Target, a xylose isomerase-like TIM barrel domain-containing protein from a Verrucomicrobiota bacterium (possibly one domain of it): MLDEIAAPHVGYWHDMGHIQIKENLGFLDHAEWLRTIAHRTIGCHMQDVNWPGQDHQPPFLGDMKLEPLTRLLPENCQIVWELSPRLSSEEVIQSRGIWKERFGE

Starting binder, a 119-residue nanobody: QVQLVESGGGLVQAGGSLRLSCAASGSIGKNNVMGWYRQAPGKQRELVAAITVVGKTRYADSVKGRFTISRDNAKNTVYLQMNSLKPGDTAVYYCNLSQVSYGYYAEYWGQGTQVTVSS

This is the structural model for those sequences.
Amino acid sequence: MLDEIAAPHVGYWHDMGHIQIKENLGFLDHAEWLRTIAHRTIGCHMQDVNWPGQDHQPPFLGDMKLEPLTRLLPENCQIVWELSPRLSSEEVIQSRGIWKERFGE
Amino acid sequence: QVQLVESGGGLVQAGGSLRLSCAASGSIGKNNVMGWYRQAPGKQRELVAAITVVGKTRYADSVKGRFTISRDNAKNTVYLQMNSLKPGDTAVYYCNLSQVSYGYYAEYWGQGTQVTVSS
């Protein structure tokens, strides 16, 4: 279940969707995991999830409480968006707009 | 492929009880969520209750304290005990299995069972 943890000298990449699904299934607390692994976290695959497990949703357009979770990422964390290729331009623009409002880019 | 067979619906007077069952068969992955949704005429389908393989539950506010979801993992069967039924609980109740496997997400639905609560 914690197979995503890299070796001590290799940075951890957090998958926002995969871990949220583990929380939805009852296996962990997402925020507590982020706090625990923060000192090793160097990157994040960013996405939203529709409960219980439909992932690759645009950030802020799914069911996650995404803002507080994202604020648990380290200051220098590299963020890479993981979006479905089926999304409309309107959805992507809306998602990017909310992101800019909350995080300032 | 997953097949869901519901049973236990029917007509009941307000204040009464019903127990719904849904047996899942086929290629069922380890990590799934089973549950019940309902749809009244002219309304959107809504979650009633869900339960994970480890027993974590989720309920609609309108049914908390009256309905109890449970599952038997060995039989891949989910149950909904519905007590203190109200006319507003009248709907078609659908069993759902959401399979959340590595790299895959799939939803399966039963054909539905009618629950009618008379006043």

The site on the target combines helical residues, including His18, Ile21, Glu23 and Leu25, with loop residues Gly26, Phe27 and Trp51 through His56. In the starting design, the binder's CDR1 and CDR2 meet the target around Leu25 and Trp51, framework Leu47 also touches Trp51, and CDR3 lies against His18, Ile21 and Pro52 through Gln54. Numbering is sequential along each chain and follows no antibody scheme.

All structures and binding effects here are a model's estimates, and none has been measured. Each variant is compared with the baseline, the best design up to that point.

Predicted affinity for the S98T variant stays about the same. Serine and threonine both rest against target Pro52 from this CDR3 position, so the extra methyl appears to add little. Binder Tyr102 gains contact with target Ile21 and the backbone of binder Gly103 bonds to target Asp55, but without net benefit. The baseline is unchanged.

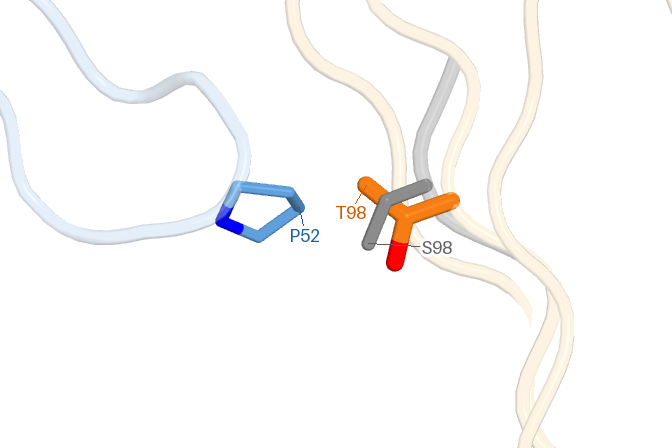
S98T beside target Pro52, with the old side chain in gray, the new one in orange and target residues in blue. Dashes in these pictures mark polar contacts in a single prediction; the text follows the consensus of the predictions, so the two can differ.

The variant with A50N, V53P, V100A and Y105W is classified as affinity-reducing in the prediction. In CDR2, Asn50 only grazes target Trp51, where alanine packed, while Pro53 picks up target Phe27. In CDR3, Ala100 gives up valine's contacts with target Ile21 and Gly53, and Trp105 trades target Gln54 for Leu25. Binder Lys56 also loses its hydrogen bond to the target Glu23 backbone. Thinner nonpolar packing is a plausible cause, though no single swap can be blamed.

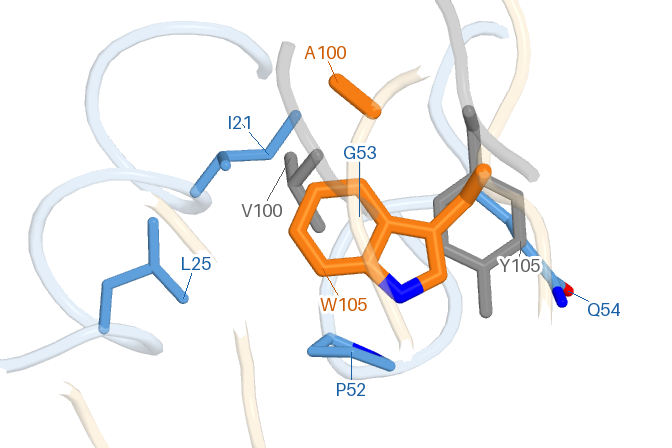
Y105W and V100A with target Ile21, Leu25 and Pro52 through Gln54.

Checked in silico, V54D looks like a large downgrade. Val54 in CDR2 lies against target Gly26 and Phe27, and with aspartate the binder has no reliable placement. A carboxylate probably pays a high price for shedding water beside an aromatic ring that offers no compensating charge.

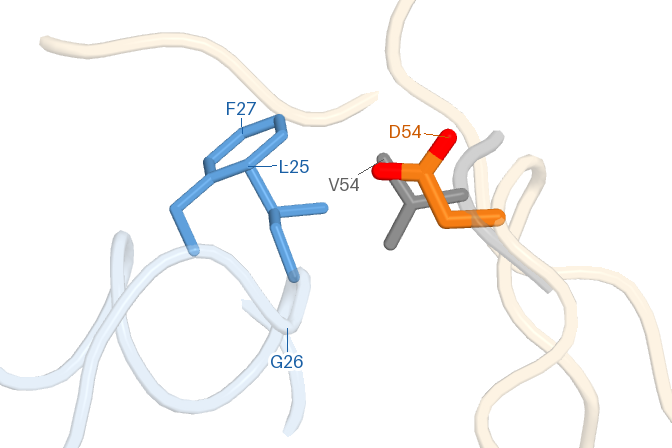
V54D near target Leu25, Gly26 and Phe27.

For T52I, S98T, V100I and Y105Q together, the predicted call is reduced binding. Ile52 in CDR2 still touches target Leu25 but lacks the hydroxyl with which threonine bonded to its backbone. Thr98 stays on target Pro52, Ile100 moves from target Ile21 and Gly53 to Leu25 and Pro52, and Gln105 bonds to the target Gly53 and Gln54 backbone while leaving Pro52. Binder Tyr102 loses target His18. The new polar bonds apparently do not repay these losses.

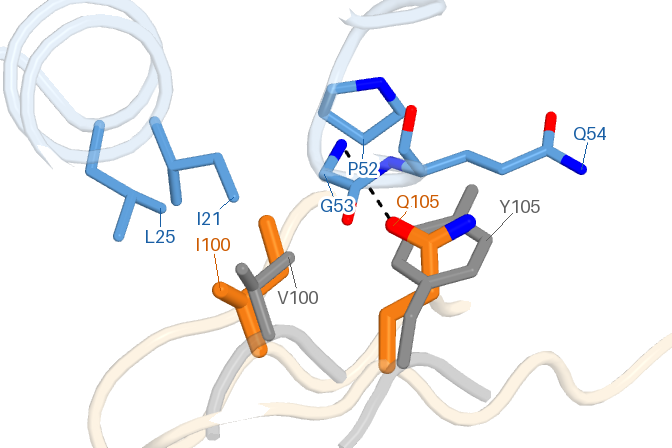
Y105Q and V100I with target Ile21, Leu25 and Pro52 through Gln54.

When T52S is introduced into the baseline, predicted binding improves. Serine keeps both the hydrogen bond to the target Leu25 backbone and the packing on that residue. The gains lie in CDR3, where Tyr102 bonds to target Gln47 and contacts Asp55, and the Gly103 backbone bonds to target Asp55. Removing a methyl may let the binder settle more favorably while preserving the hydroxyl. This variant becomes the baseline.

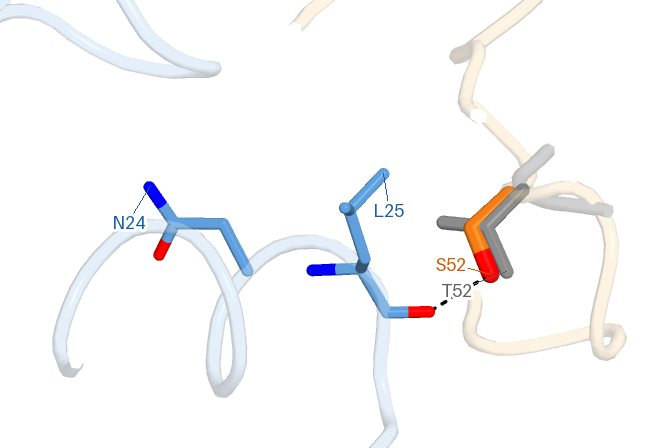
T52S beside target Asn24 and Leu25.

Predicted affinity for the variant with K56R, S98I, V100S and Y102Q drops sharply, and no dependable binding arrangement emerges. In the baseline, Lys56 bonds to the target Glu23 backbone, Ser98 touches target Pro52, and Val100 covers target Ile21, Pro52 and Gly53. Tyr102 bonds to target Asp15, Gln47 and Glu82 while lying against His18 and its neighbors. Losing both the valine and the aromatic ring could explain the drop, but the swaps are not separated.

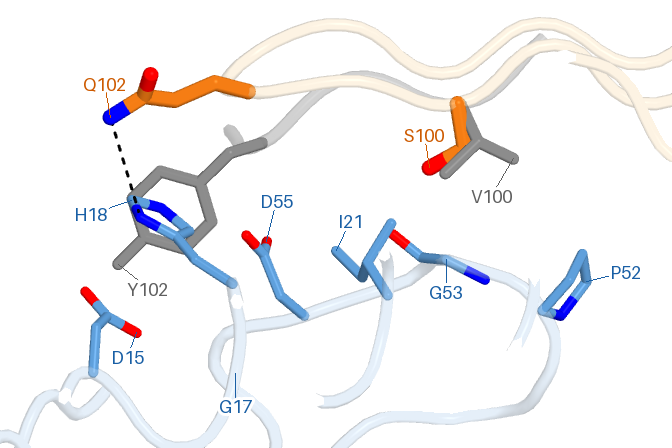
Y102Q and V100S with target residues including Asp15, His18, Ile21 and Pro52.

The V100T variant is classified as affinity-reducing by the model. Threonine has nearly the shape of valine, with a hydroxyl in place of a methyl, yet it only brushes target Ile21, Leu25 and Gly53. Nearby, binder Tyr102 loses target Asp15 and His18. This suggests that nonpolar packing at position 100 also helps seat the tyrosine.

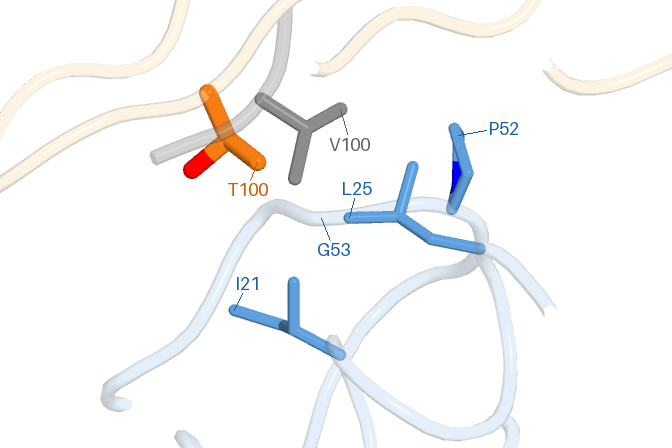
V100T among target Ile21, Leu25, Pro52 and Gly53.

In silico, the combination of N31D, N32T, R58K and S101T looks like an upgrade. In CDR1, Asp31 stays on target Leu25 and Thr32 skims it, as the asparagines did. Lys58 in CDR2 lies on target Trp51 like the arginine before it. In CDR3, Thr101 comes into slight contact with target Asp55, and Tyr102 adds target Ile21. These small differences do not clearly explain the gain or single out a swap. All four carry forward into the baseline.

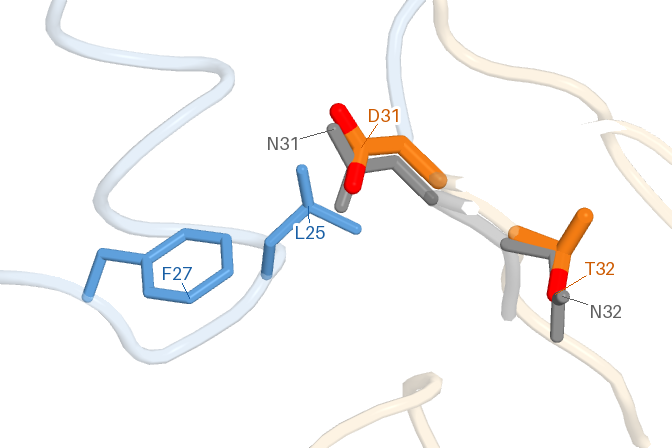
N31D and N32T near target Leu25 and Phe27.

For Y105N, the predicted call is much weaker binding. Tyr105 in CDR3 spans target Pro52, Gly53 and Gln54, whereas asparagine reaches only Gly53. Elsewhere, binder Leu47 leaves target Trp51, Val100 leaves target Ile21, and Tyr102 loses its bond to target Asp15. The broad ring seems to support contacts well beyond its own.

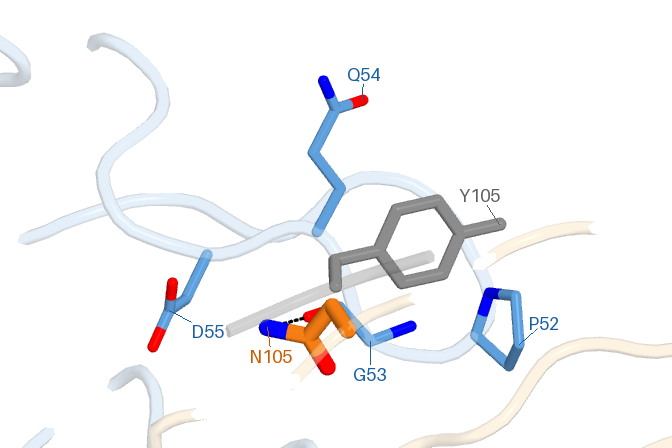
Y105N beside target Pro52 through Asp55.

When Y105G enters the baseline, modelled binding declines steeply. With no side chain, the position makes no lasting contact with the target loop. Binder Tyr102 gains a hydrogen bond to target Lys22 but loses Asp15 and Gly17, consistent with a CDR3 that sits differently once the ring is gone.

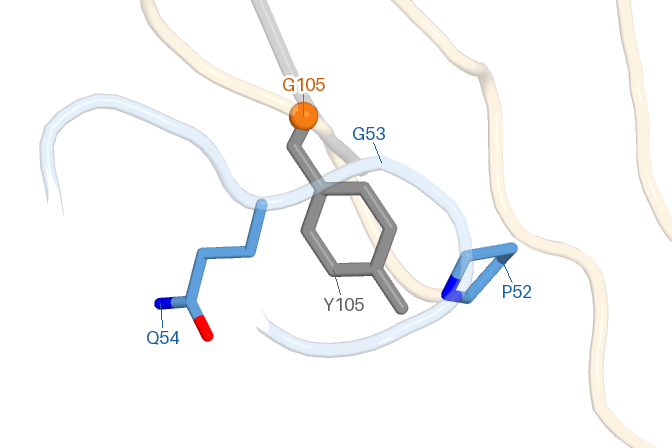
Y105G beside target Pro52, Gly53 and Gln54.

Predicted affinity for the Y105L variant goes far down. Leucine keeps target Pro52 but misses Gly53 and Gln54, and binder Val33, Leu47 and Ala50 all lose target Trp51. Hydrophobic character alone therefore seems insufficient here, and the flat shape and reach of tyrosine probably matter.

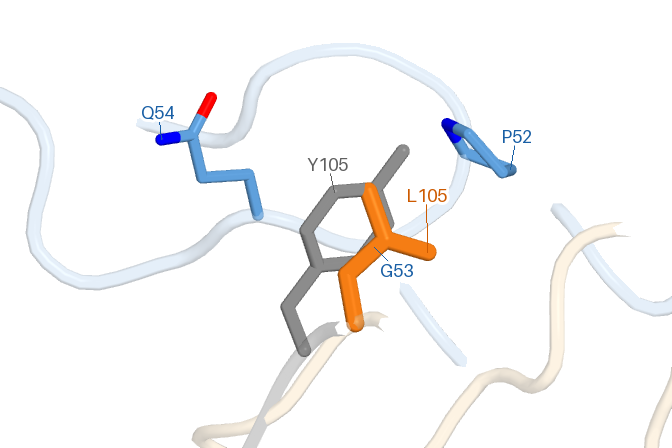
Y105L beside target Pro52, Gly53 and Gln54.

The variant with D31Y, V54W, K58I and G103R is classified as strongly affinity-reducing in the prediction, and its placement is uncertain. The swaps put large rings where Asp31 met target Leu25 and Val54 met target Gly26 and Phe27. They also put a branched side chain by target Trp51 and replace the glycine whose backbone bonded to target Asp55. Crowding is possible, but cannot be confirmed without a trustworthy structure.

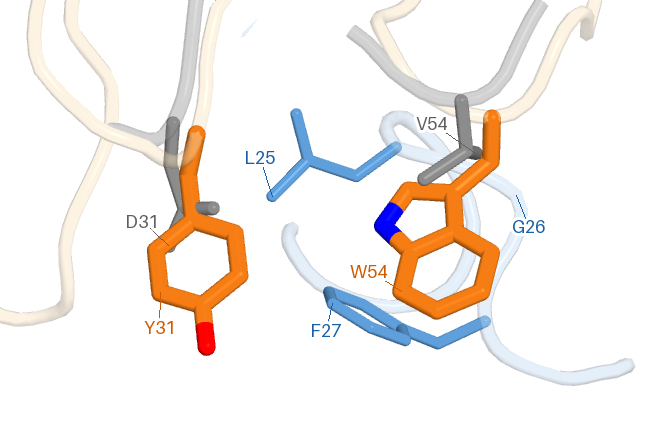
V54W and D31Y near target Leu25, Gly26 and Phe27.

Checked computationally, D31N with S52R, V54I and V100L looks like a major downgrade. The binder shifts on the target. Arg52 bonds to the target Glu23 backbone, taking over from binder Lys56, and serine's bond to target Leu25 disappears. Asn31 moves to target Phe27, Ile54 loses steady contact, and Leu100 leaves target Ile21, Pro52 and Gly53 for Lys22, Leu25 and Phe27. A long arginine may not fit the space serine filled, although the other swaps could contribute.

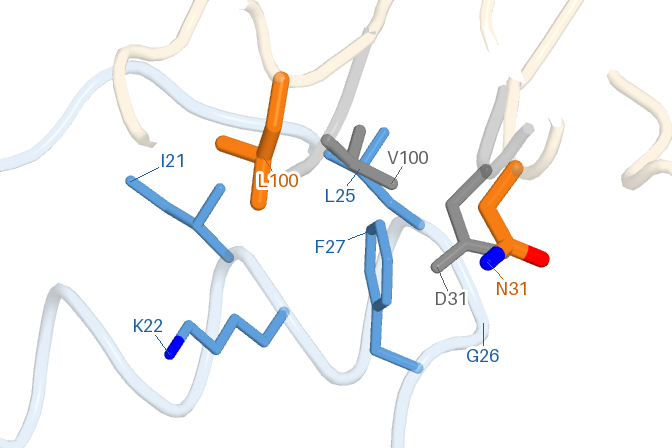
V100L and D31N with target Ile21, Lys22 and Leu25 through Phe27, with the old binder laid onto the new pose.

For V54M, S98A and Q99N together, the predicted call is enhanced binding. Met54 lies on target Leu25 and Phe27, where valine touched Gly26 and Phe27. Ala98 keeps target Pro52 without a hydroxyl, and position 99 in CDR3 remains out of steady contact. The flexible, nonpolar methionine may fit between leucine and phenylalanine better, but it is not tested alone. This variant becomes the baseline.

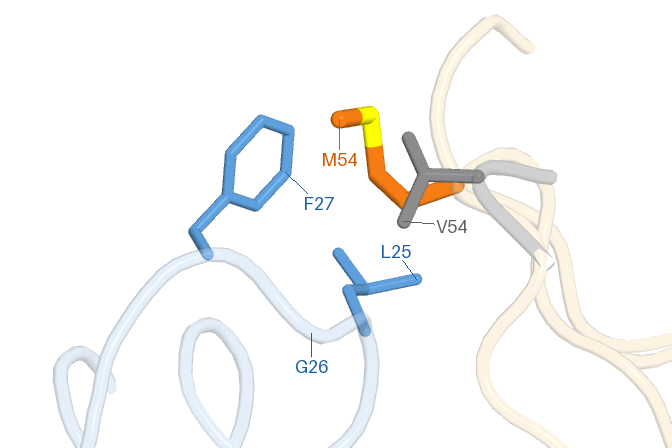
V54M against target Leu25, Gly26 and Phe27.

When M54S, V100I, Y102R and Y104V are introduced, predicted binding declines. Ser54 bonds to the target Leu25 backbone and still touches Phe27, Ile100 preserves valine's contacts, and Val104 loses a marginal contact with target Asp55. Arg102 forms a salt bridge with target Asp15 and keeps His18, but forfeits the rest of tyrosine's network, including Gln47, Asp55 and His56. Binder Gly103 also loses its bond to target Asp55. The charge pair seems a poor substitute for the ring's broad fit.

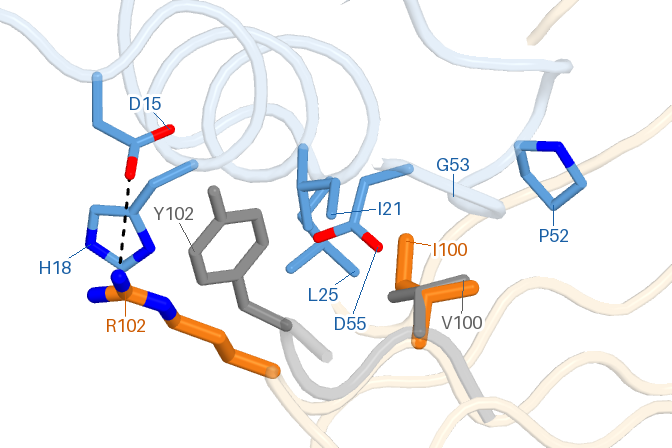
Y102R and V100I with target residues including Asp15, His18, Ile21 and Asp55.

Predicted affinity for the variant with V33I, M54Y, V100Q and Y102Q falls a long way. Ile33 in CDR1 adds target Asn24 and Leu25 to its contacts with Trp51 and Pro52, and Tyr54 retains methionine's partners. Gln100 bonds to the target Pro52 and Gly53 backbone but leaves Ile21. Gln102 merely grazes target His18, and the bond from binder Gly103 to target Asp55 is lost. The missing tyrosine network is the most conspicuous loss and a likely contributor.

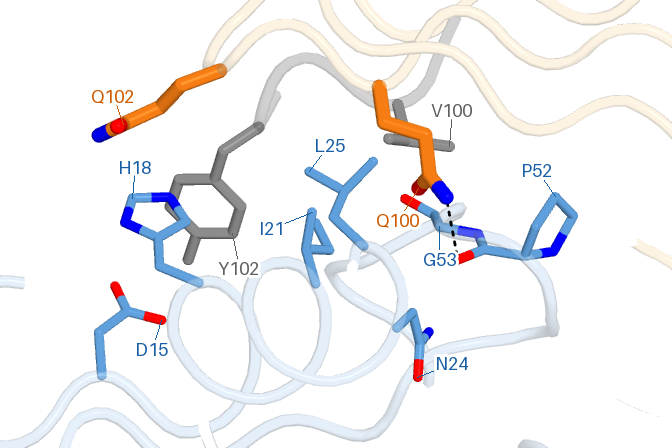
Y102Q and V100Q with target residues including Asp15, His18, Ile21 and Pro52.

The variant with D31R, T32S, S52R and Y102R is computed to be strongly affinity-reducing, with no credible binding position. The first three swaps alter residues around target Leu25, including the serine bonded to its backbone, and the fourth removes the tyrosine bonded to target Asp15 and Gln47. Disturbing both regions at once may leave too little to orient the binder.

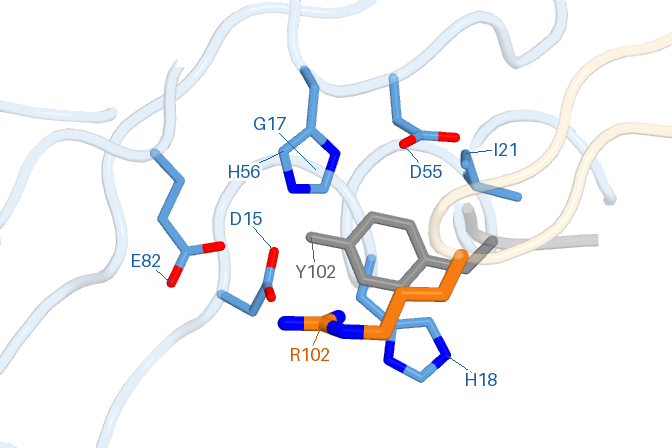
Y102R with target residues including Asp15, His18, Asp55 and Glu82, with the variant laid onto the earlier design's pose.

In silico, Y105R looks like a large downgrade. Arginine keeps target Gly53 and Gln54 and forms a salt bridge with Asp55, but loses Pro52. Binder Leu47 leaves target Trp51, and binder Tyr102 loses its packing on target Asp15 and Gln47. The salt bridge apparently cannot replace the support of a ring lying along the loop.

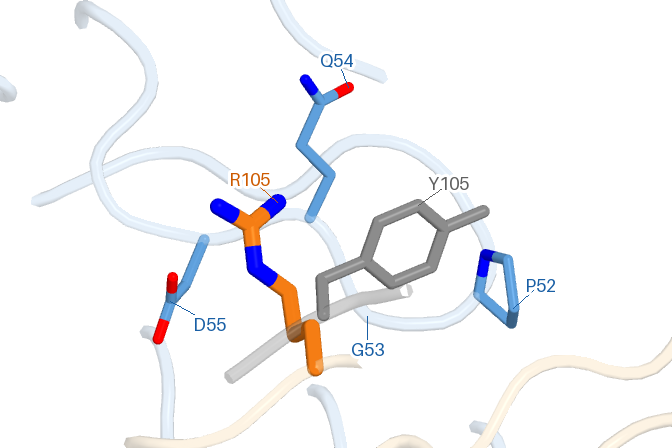
Y105R beside target Pro52 through Asp55.

For T32A, Y102G, Y104E and Y105R together, the predicted call is greatly reduced binding. Ala32, Gly102 and Glu104 make no sustained target contact, and binder Gly103 loses its bond to target Asp55. Arg105 pairs with that aspartate but gives up the packing along target Pro52 through Gln54. Removing both well-packed CDR3 tyrosines probably accounts for much of the loss.

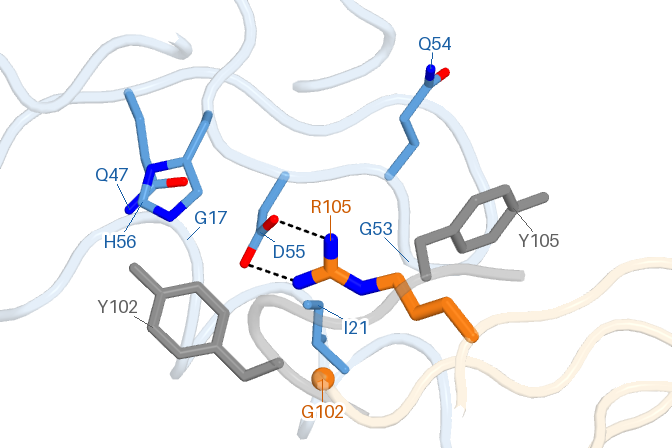
Y102G and Y105R with target residues including Gly17, Ile21, Gln47 and Asp55.

The best design overall is the baseline formed by V54M, S98A and Q99N, which also carries T52S, N31D, N32T, R58K and S101T. It is predicted to bind far better than the starting design, and its modelled interface is confident.

Final binder: QVQLVESGGGLVQAGGSLRLSCAASGSIGKDTVMGWYRQAPGKQRELVAAISVMGKTKYADSVKGRFTISRDNAKNTVYLQMNSLKPGDTAVYYCNLANVTYGYYAEYWGQGTQVTVSS

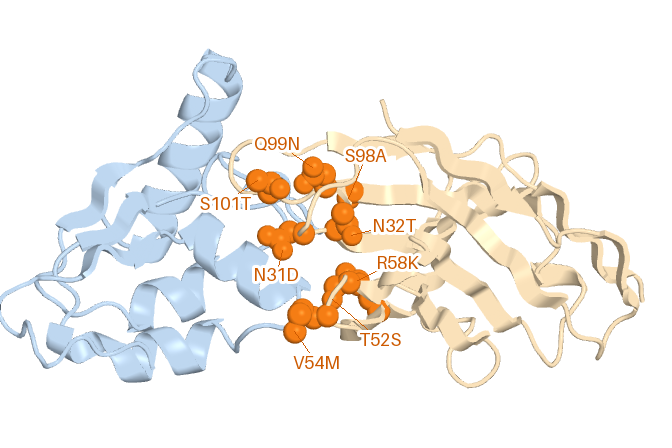
The whole final complex, with the target in pale blue, the binder in pale orange and side chains that differ from the start as orange spheres.

Against this target, the predictions favor a CDR3 with tyrosine at both 102 and 105. Tyr102 bonds to target Asp15 and Gln47 while packing among His18, Ile21, Asp55 and His56, although it is only ever replaced alongside other swaps. Tyr105 covers target Pro52 through Gln54, and asparagine, glycine, leucine and arginine each fare far worse there. Nonpolar Val100 suits the patch around target Ile21, Leu25 and Pro52, and the Gly103 backbone supplies a bond to target Asp55.

In CDR2, the predictions favor a small hydroxyl side chain at 52, serine over threonine, to bond to the target Leu25 backbone. They also favor an uncharged, nonpolar residue at 54 beside target Phe27, with methionine in the best design. That design retains Lys56 at the target Glu23 backbone, Val33, Leu47, Ala50 and Lys58 around target Trp51, and a small residue at 98 on target Pro52. The changes to avoid, on these predictions, are aspartate at 54, a polar residue at 100, probably arginine at 52, and trading either key tyrosine for a salt bridge.